# Substitutions in a minibinder designed against ribosomal protein uL24

The binder covers a patch of strands and loops on large ribosomal subunit protein uL24 from the Parcubacteria group. This surface offers accessible backbone groups, a tyrosine and a valine, bordered by basic residues and a run of glutamates.

Target sequence: MKIKKGDNVLVIAGKDRGRKGKVLQALPKEQRVVVEGMNMRKRHTKPRRQGQKGQIVEKPAAFAISNVKLICEKCGKAVRVGYRVEEENKYRICKKCGAQV

Starting 93-residue minibinder: GEEEVRRALRELRRLLRAAGVDDVDDIRDNARRLLRLLRRRGADSAEEVERIFYRHFRLWFDDEDVEAIEASPALRRARNRFLRAVARVVLRR

The two are predicted to dock like this:
């Protein structure tokens, strides 16, 4: 999968369209990602003390990688990623400017 | 010759795109890099060309796309035609 944990991405579709965030988790088998601040869902935490209520927290849920593009650090644009193969090494490249990402 | 390589690569690219392999635009550049590698290494047997080809070729794709290629007789045949064309160009001398 061309999108990896730690990448900065632009959301290009859905309710978070136009927002940017860091990839927290990549799910290659599902072709989905978890992005910081995106697709937020409410969850109930377990009580930590006897007799106390759990808390409601928001956590980002996974969504399809087709909804994001990588933000290239070199050219600053939201781009598709390609593979450049040299010798026996594989590199991710920005398809707009050709820089290694 | 080189026409055979270009023709085989165009057919392979077409079939990959039809099978949903998303990033087939880079394969022309990677094919040129593969040919340069084979010539620089001085590959002079079909067995060596095949070994280098398969190691290089699988890196062009995600693991999921490699699996899709291996599961498709049509894609395997197109890859094999491309491999044979590459071998003919490299082993001509």
């Amino acid at each position: 999968m061309k999108i990896k944990k730690g990448d900065n991405v632009l959301v290009i579709a859905g309710k978070d369209r136009g927002r940017k965030g860091k990839v927290l988790q990549a799910l290659p088998k599902e072709q989905r990602v978890v992005v910081e601040g995106m697709n937020m869902r409410k969850r109930h935490t377990k009580p930590r003390r006897q007799g106390q209520k759990g808390q409601i927290v928001e956590k980002p849920a996974a969504f399809a990688i087709s909804n994001v593009k990588l933000i290239c650090e070199k050219c600053g644009k939201a781009v598709r990623v390609g593979y450049r193969v040299e010798e026996e090494n594989k590199y991710r490249i920005c398809k707009k400017c050709g820089a290694q990402v | 010759g080189e026409e055979e390589v270009r023709r085989a690569l165009r057919e392979l690219r077409r079939l990959l795109r039809a099978a949903g392999v998303d990033d087939v635009d880079d394969i022309r550049d990677n094919a040129r890099r593969l040919l340069r590698l084979l010539r620089r290494r001085g590959a002079d047997s079909a067995e060596e060309v095949e070994r280098i080809f398969y190691r290089h070729f699988r890196l062009w794709f995600d693991d999921e796309d490699v699996e899709a290629i291996e599961a498709s007789p049509a894609l395997r045949r197109a890859r094999n035609r491309f491999l044979r064309a590459v071998a003919r160009v490299v082993l001509r001398r």

At the start, binder Asp26 and Asn30 hydrogen-bond to the target strand carrying Tyr83 and Val85, while binder His56, Leu59 and Trp60 gather around that valine. Salt bridges surround this center. All structures and binding outcomes here are computed predictions, and experiments might show otherwise.

## 1. D26I, S45T, H56K, W60M

This mutant, built from the starting design, is predicted to be much the weaker binder. It has no reliable pose. The changes remove binder Asp26's hydrogen bond to the target Tyr83 backbone and replace His56 and Trp60, both in contact with target Val85. Their effects cannot be separated, and the starting design remains the current lead.

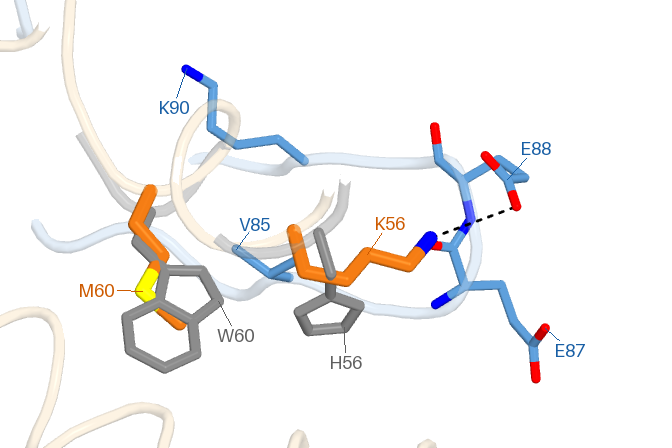
H56K and W60M near target Val85, Glu87, Glu88 and Lys90, with old side chains gray, new ones orange and target residues blue. In every panel, a dashed line is a polar contact in that particular model; the discussion ignores those that don't recur across predictions.

## 2. R6E, D26L

Carrying R6E and D26L, the binder is predicted to bind better than the current lead. In helix 2, Leu26 trades the aspartate's hydrogen bond for packing against target Gly82 and Tyr83, suggesting that this spot suits a nonpolar side chain. Binder Asp62 gains a salt bridge to target Lys2, and binder Asp22 shifts its backbone hydrogen bond from target Arg80 to Lys95. Position 6 lies outside the interface, although its charge reversal could contribute. Both changes are carried forward.

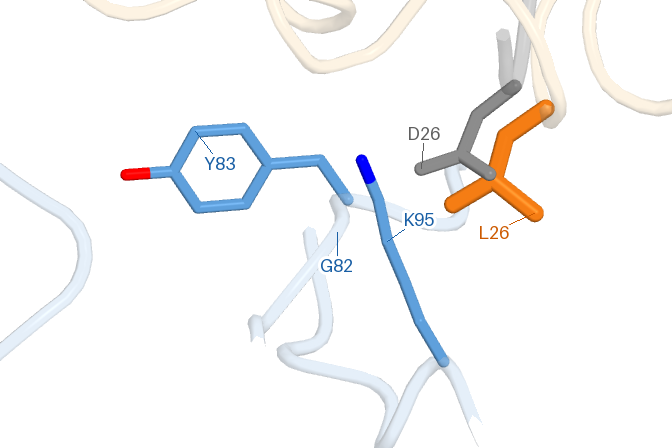
D26L beside target Gly82, Tyr83 and Lys95.

## 3. N30W, E64L

Predicted affinity for the N30W, E64L mutant falls sharply. No dependable complex emerges. Binder Asn30, in helix 2, hydrogen-bonds to the backbone of target Tyr83 and Val85, whereas Glu64 only grazes the target. N30W is the likelier cause, since a bulky indole cannot reproduce an amide's paired donor and acceptor.

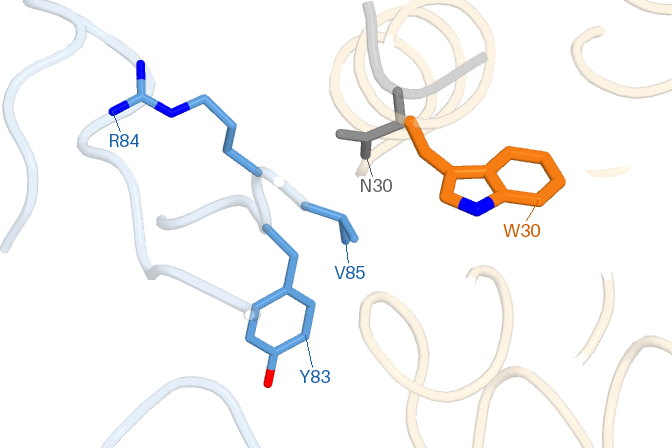
N30W overlaid on the earlier pose, with target Tyr83, Arg84 and Val85.

## 4. N30W, R33D

Compared with the current lead, N30W with R33D is predicted to reduce affinity greatly. The binder's placement is uncertain. Besides losing Asn30, it gives up Arg33's salt bridge to target Glu86, which an aspartate might instead repel.

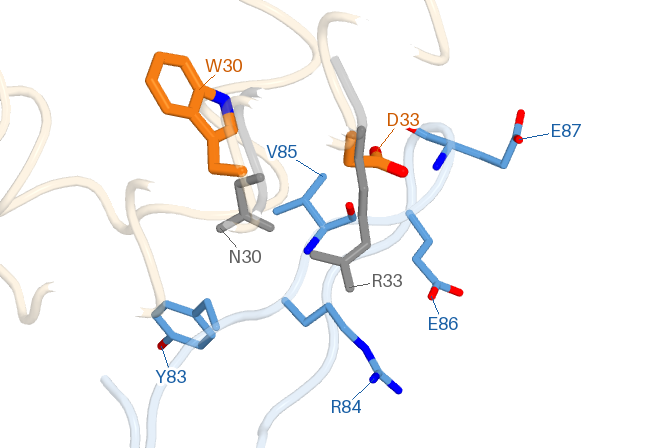
R33D and N30W overlaid on the earlier pose, along target Tyr83 to Glu87.

## 5. D62W, E64F

Were the binder to take on D62W and E64F, the expected result would be a large loss of binding. Asp62, in a binder loop, hydrogen-bonds to target Tyr83 and the Met1 backbone and pairs with Lys2. Tryptophan lacks the carboxylate behind these bonds, which may explain why no convincing pose is found.

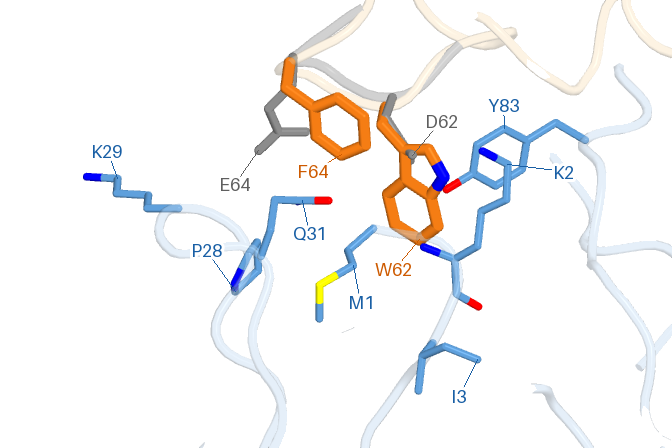
D62W and E64F overlaid on the earlier pose, near target Met1, Lys2, Pro28, Gln31 and Tyr83.

## 6. N30F, H56F

For the binder carrying N30F and H56F, modelled association is strongly disfavored relative to the current lead. The binding mode is unresolved. Binder Asn30 and His56 both hydrogen-bond to target backbone, the latter from helix 3 to Glu87. Phenyl rings can make neither bond and may crowd target Val85.

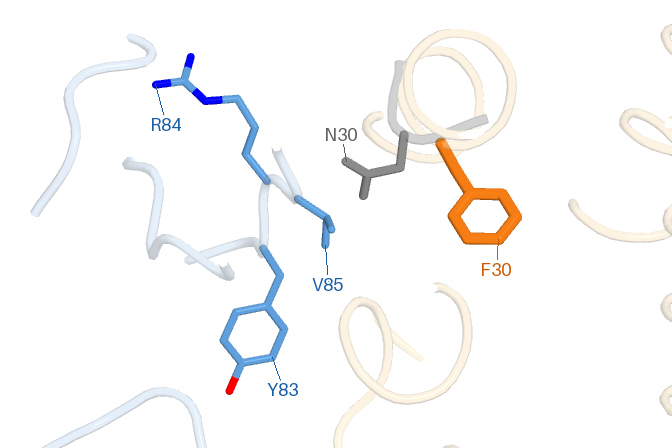
N30F overlaid on the earlier pose, with target Tyr83, Arg84 and Val85.

## 7. E6R, R7E, L26D, S45T

Built from the current lead, this mutant is the weaker binder by prediction. Binder Asp26 regains its bond to the target Tyr83 backbone and pairs with Lys95, but the leucine's packing disappears, as do salt bridges from binder Arg41 and Asp62. The other changed positions make no lasting contact, so packing at 26 plausibly outweighs the polar alternative.

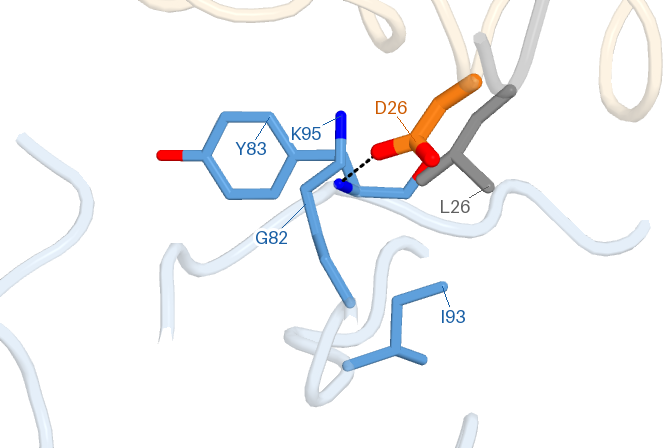
L26D beside target Gly82, Tyr83, Ile93 and Lys95.

## 8. D23V, H56F

With D23V and H56F, the binder is computed to bind far worse than the current lead. It cannot be placed with confidence. Valine forfeits Asp23's salt bridges from helix 2 to target Lys2 and Lys95, but H56F, shared with mutant 6, could equally be responsible.

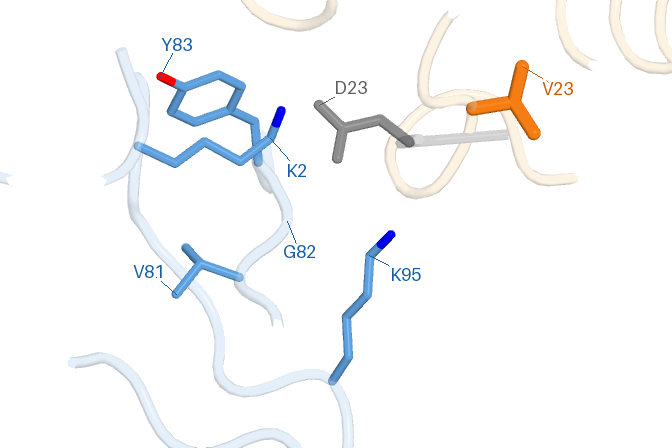
D23V overlaid on the earlier pose, near target Lys2, Tyr83 and Lys95.

## 9. L37I, F61Y

Predicted affinity for the L37I, F61Y mutant drops steeply. In the current lead, binder Leu37 rests against target Glu87, and binder Phe61 uses its backbone to hydrogen-bond to target Lys90. The mutant has no trustworthy pose, and these contacts do not explain so large an effect from conservative changes.

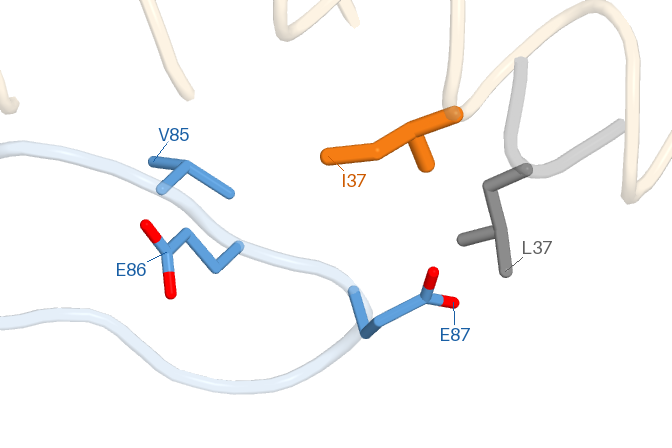
L37I beside target Val85, Glu86 and Glu87.

## 10. D22E, R40G, R58E, E64D

Together, these changes are predicted to weaken affinity severely against the current lead. The docking is uncertain. Binder Asp22 and Arg40 ordinarily pair with target Arg80 and Glu87, respectively, while Arg58 and Glu64 scarcely reach the target. Glycine may destabilize helix 2, but no single cause is isolated.

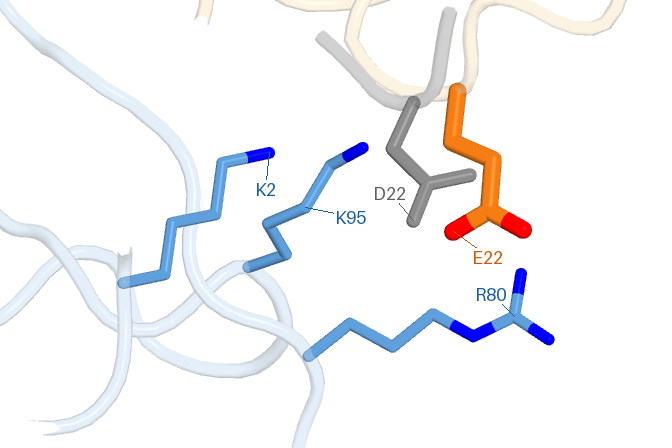
D22E near target Lys2, Arg80 and Lys95.

## 11. E6R, L26D, H56Q, F57W

Were the binder to adopt these changes, a major loss of binding would be expected. No clear pose results. The mutant undoes the changes of mutant 2 and replaces binder His56 beside target Val85. Binder Phe57 has no persistent target contact, so any effect of tryptophan there may act through the fold.

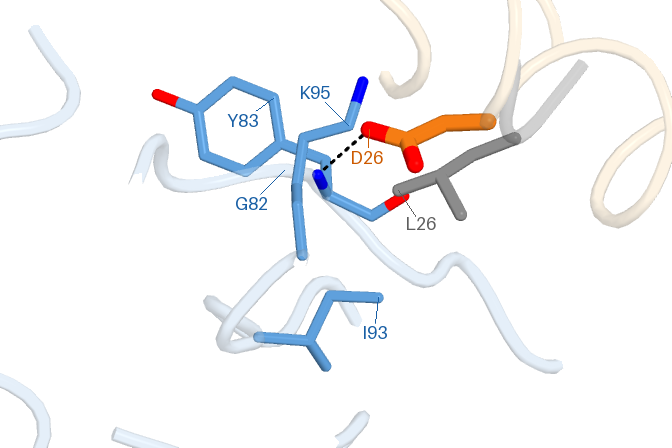
L26D with target Gly82, Tyr83, Ile93 and Lys95.

## 12. L26T, F61W

With L26T and F61W, computed association is disfavored relative to the current lead. Binder Thr26 only brushes target Gly82, Tyr83 and Ile93. Binder Asp23 gains contacts, but Asp62 loses its salt bridge to target Lys2. Because binder Trp61 keeps the backbone hydrogen bond to target Lys90, the smaller, more polar threonine seems the likelier cause.

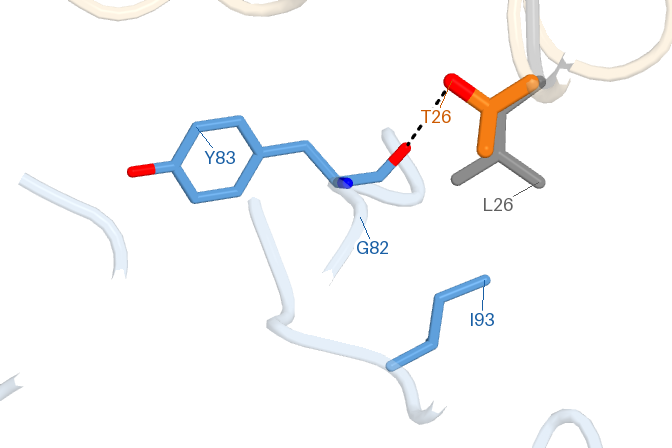
L26T beside target Gly82, Tyr83 and Ile93.

## 13. V24A, W60M

The V24A, W60M mutant, built from the current lead, is predicted to be the stronger binder. Met60, in helix 3, lies against target Val85 as tryptophan does, and its flexible chain may fit more easily. Position 24 stays clear of the target, although neighboring Asp25 gains a salt bridge to target Lys95. Neither change can be credited alone, and both are carried forward.

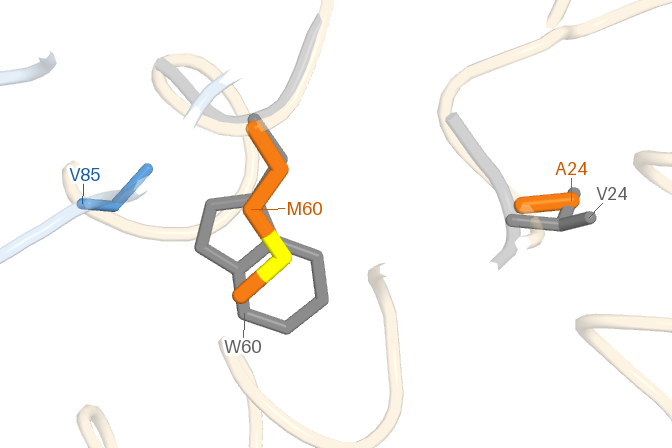
W60M and V24A with target Val85.

## 14. R40Y, D62F

Carrying R40Y and D62F, the binder is predicted to bind much worse than the current lead. Its position is poorly defined. The changes remove binder Arg40's salt bridge to target Glu87 and Asp62's polar bonds to target Met1, Lys2 and Tyr83. The parallel with mutant 5 suggests that position 62 tolerates aromatic rings poorly.

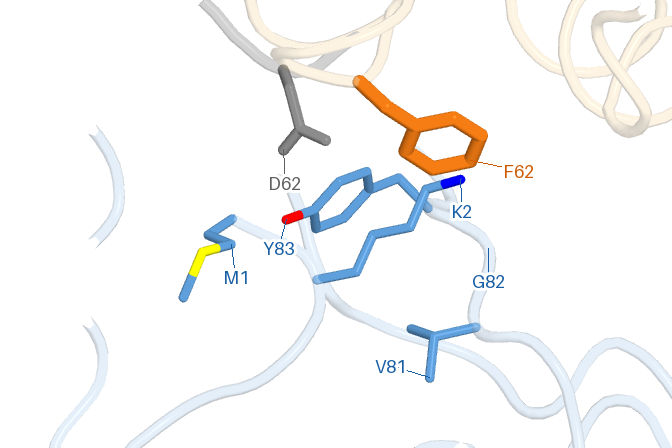
D62F near target Met1, Lys2 and Tyr83.

## 15. D23Y, L34F, M60W, F61L

Predicted affinity for this mutant goes far down. No credible complex is obtained. Tyrosine removes binder Asp23's charge pairing with target Lys2, and tryptophan returns beside target Val85. L34F and F61L may also disturb the binder's own packing, so the cause remains open.

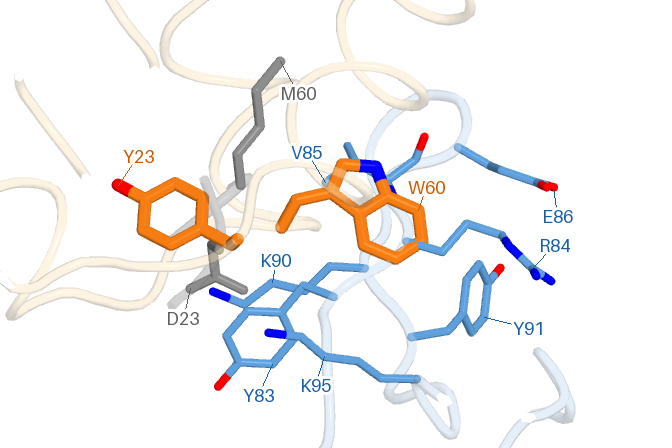
D23Y and M60W overlaid on the earlier pose, near target Tyr83, Val85, Lys90 and Lys95.

## 16. R33H, R55Y, H56L, E64H

Relative to the current lead, these changes are predicted to cut affinity greatly. Binder His33 touches target Val85 and Glu86 and hydrogen-bonds to the Glu87 backbone, while binder Leu56 and His64 meet target Glu88 and Gln31, respectively. However, salt bridges from binder Arg33, Arg55 and Asp62 to target Glu86, Glu88 and Lys2 vanish. The new contacts apparently cannot replace that charge pairing.

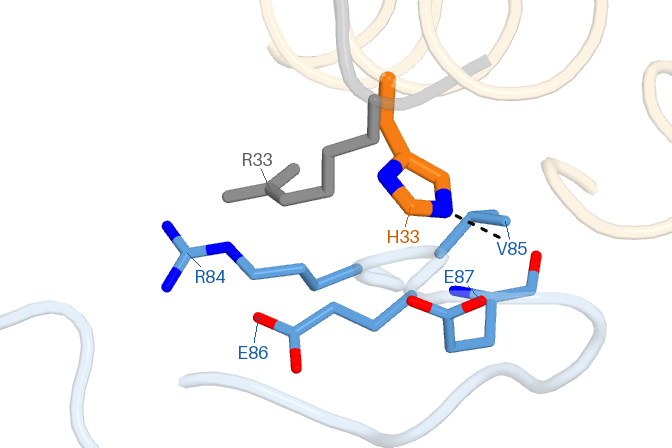
R33H beside target Arg84, Val85, Glu86 and Glu87.

## 17. L9A, L37F, R40Y, H56L

Adopting these changes gives an improvement in predicted binding over the current lead. Binder Phe37 extends the leucine's contact with target Glu87 to Glu88. Binder Leu56 also settles against Glu88, giving up histidine's contacts, and binder Leu59 reaches target Asn89. Tyr40 loses the arginine's salt bridge and, like Ala9, makes no stable target contact. Broader packing on the target loop may compensate, though no change is tested alone. All four are kept.

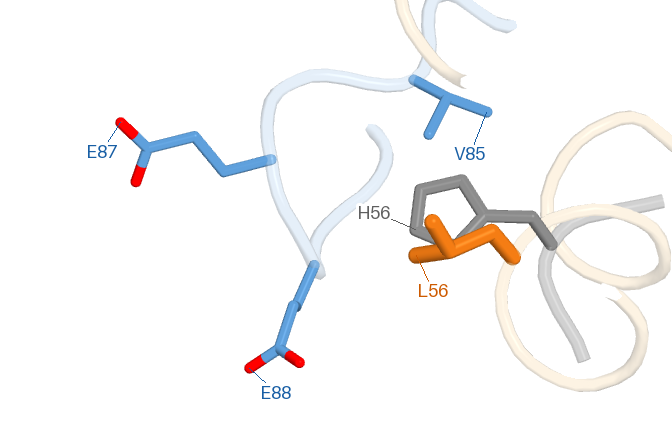
H56L beside target Val85, Glu87 and Glu88.

## The resulting design and the target's preferences

Mutant 17 is the best design overall: GEEEVERAARELRRLLRAAGVDDADLIRDNARRLLRFLRYRGADSAEEVERIFYRLFRLMFDDEDVEAIEASPALRRARNRFLRAVARVVLRR

It carries R6E, L9A, V24A, D26L, L37F, R40Y, H56L and W60M. It is predicted to bind far better than the starting design, with moderate confidence in the modelled interface.

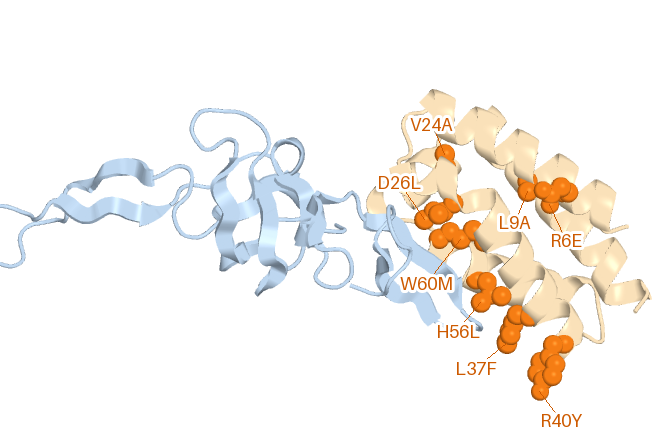
The final complex, with the target pale blue, the binder pale orange and side chains that differ from the start as orange spheres.

Every mutant combines changes, so preferences at single positions are inferences. Along the target strand, the predictions favor a small amide at binder position 30 to bond with the backbone, and leucine at 26 to cover target Gly82 and Ile93. They favor nonpolar binder Leu59 and Met60 around target Val85, and binder Phe37 with Leu56 against the target's Glu87–Glu88 loop.

At the rim, the predictions favor complementary charges: binder Asp23 and Asp62 facing target Lys2, Asp25 facing target Lys95, and Arg33 and Arg55 facing target Glu86 and Glu88. The salt bridge from binder position 40 appears dispensable. They disfavor designs with aromatic rings at 30 or 62, phenylalanine at 56 or short polar residues at 26, and those that give up the acid at 23 or the arginines at 33 and 55.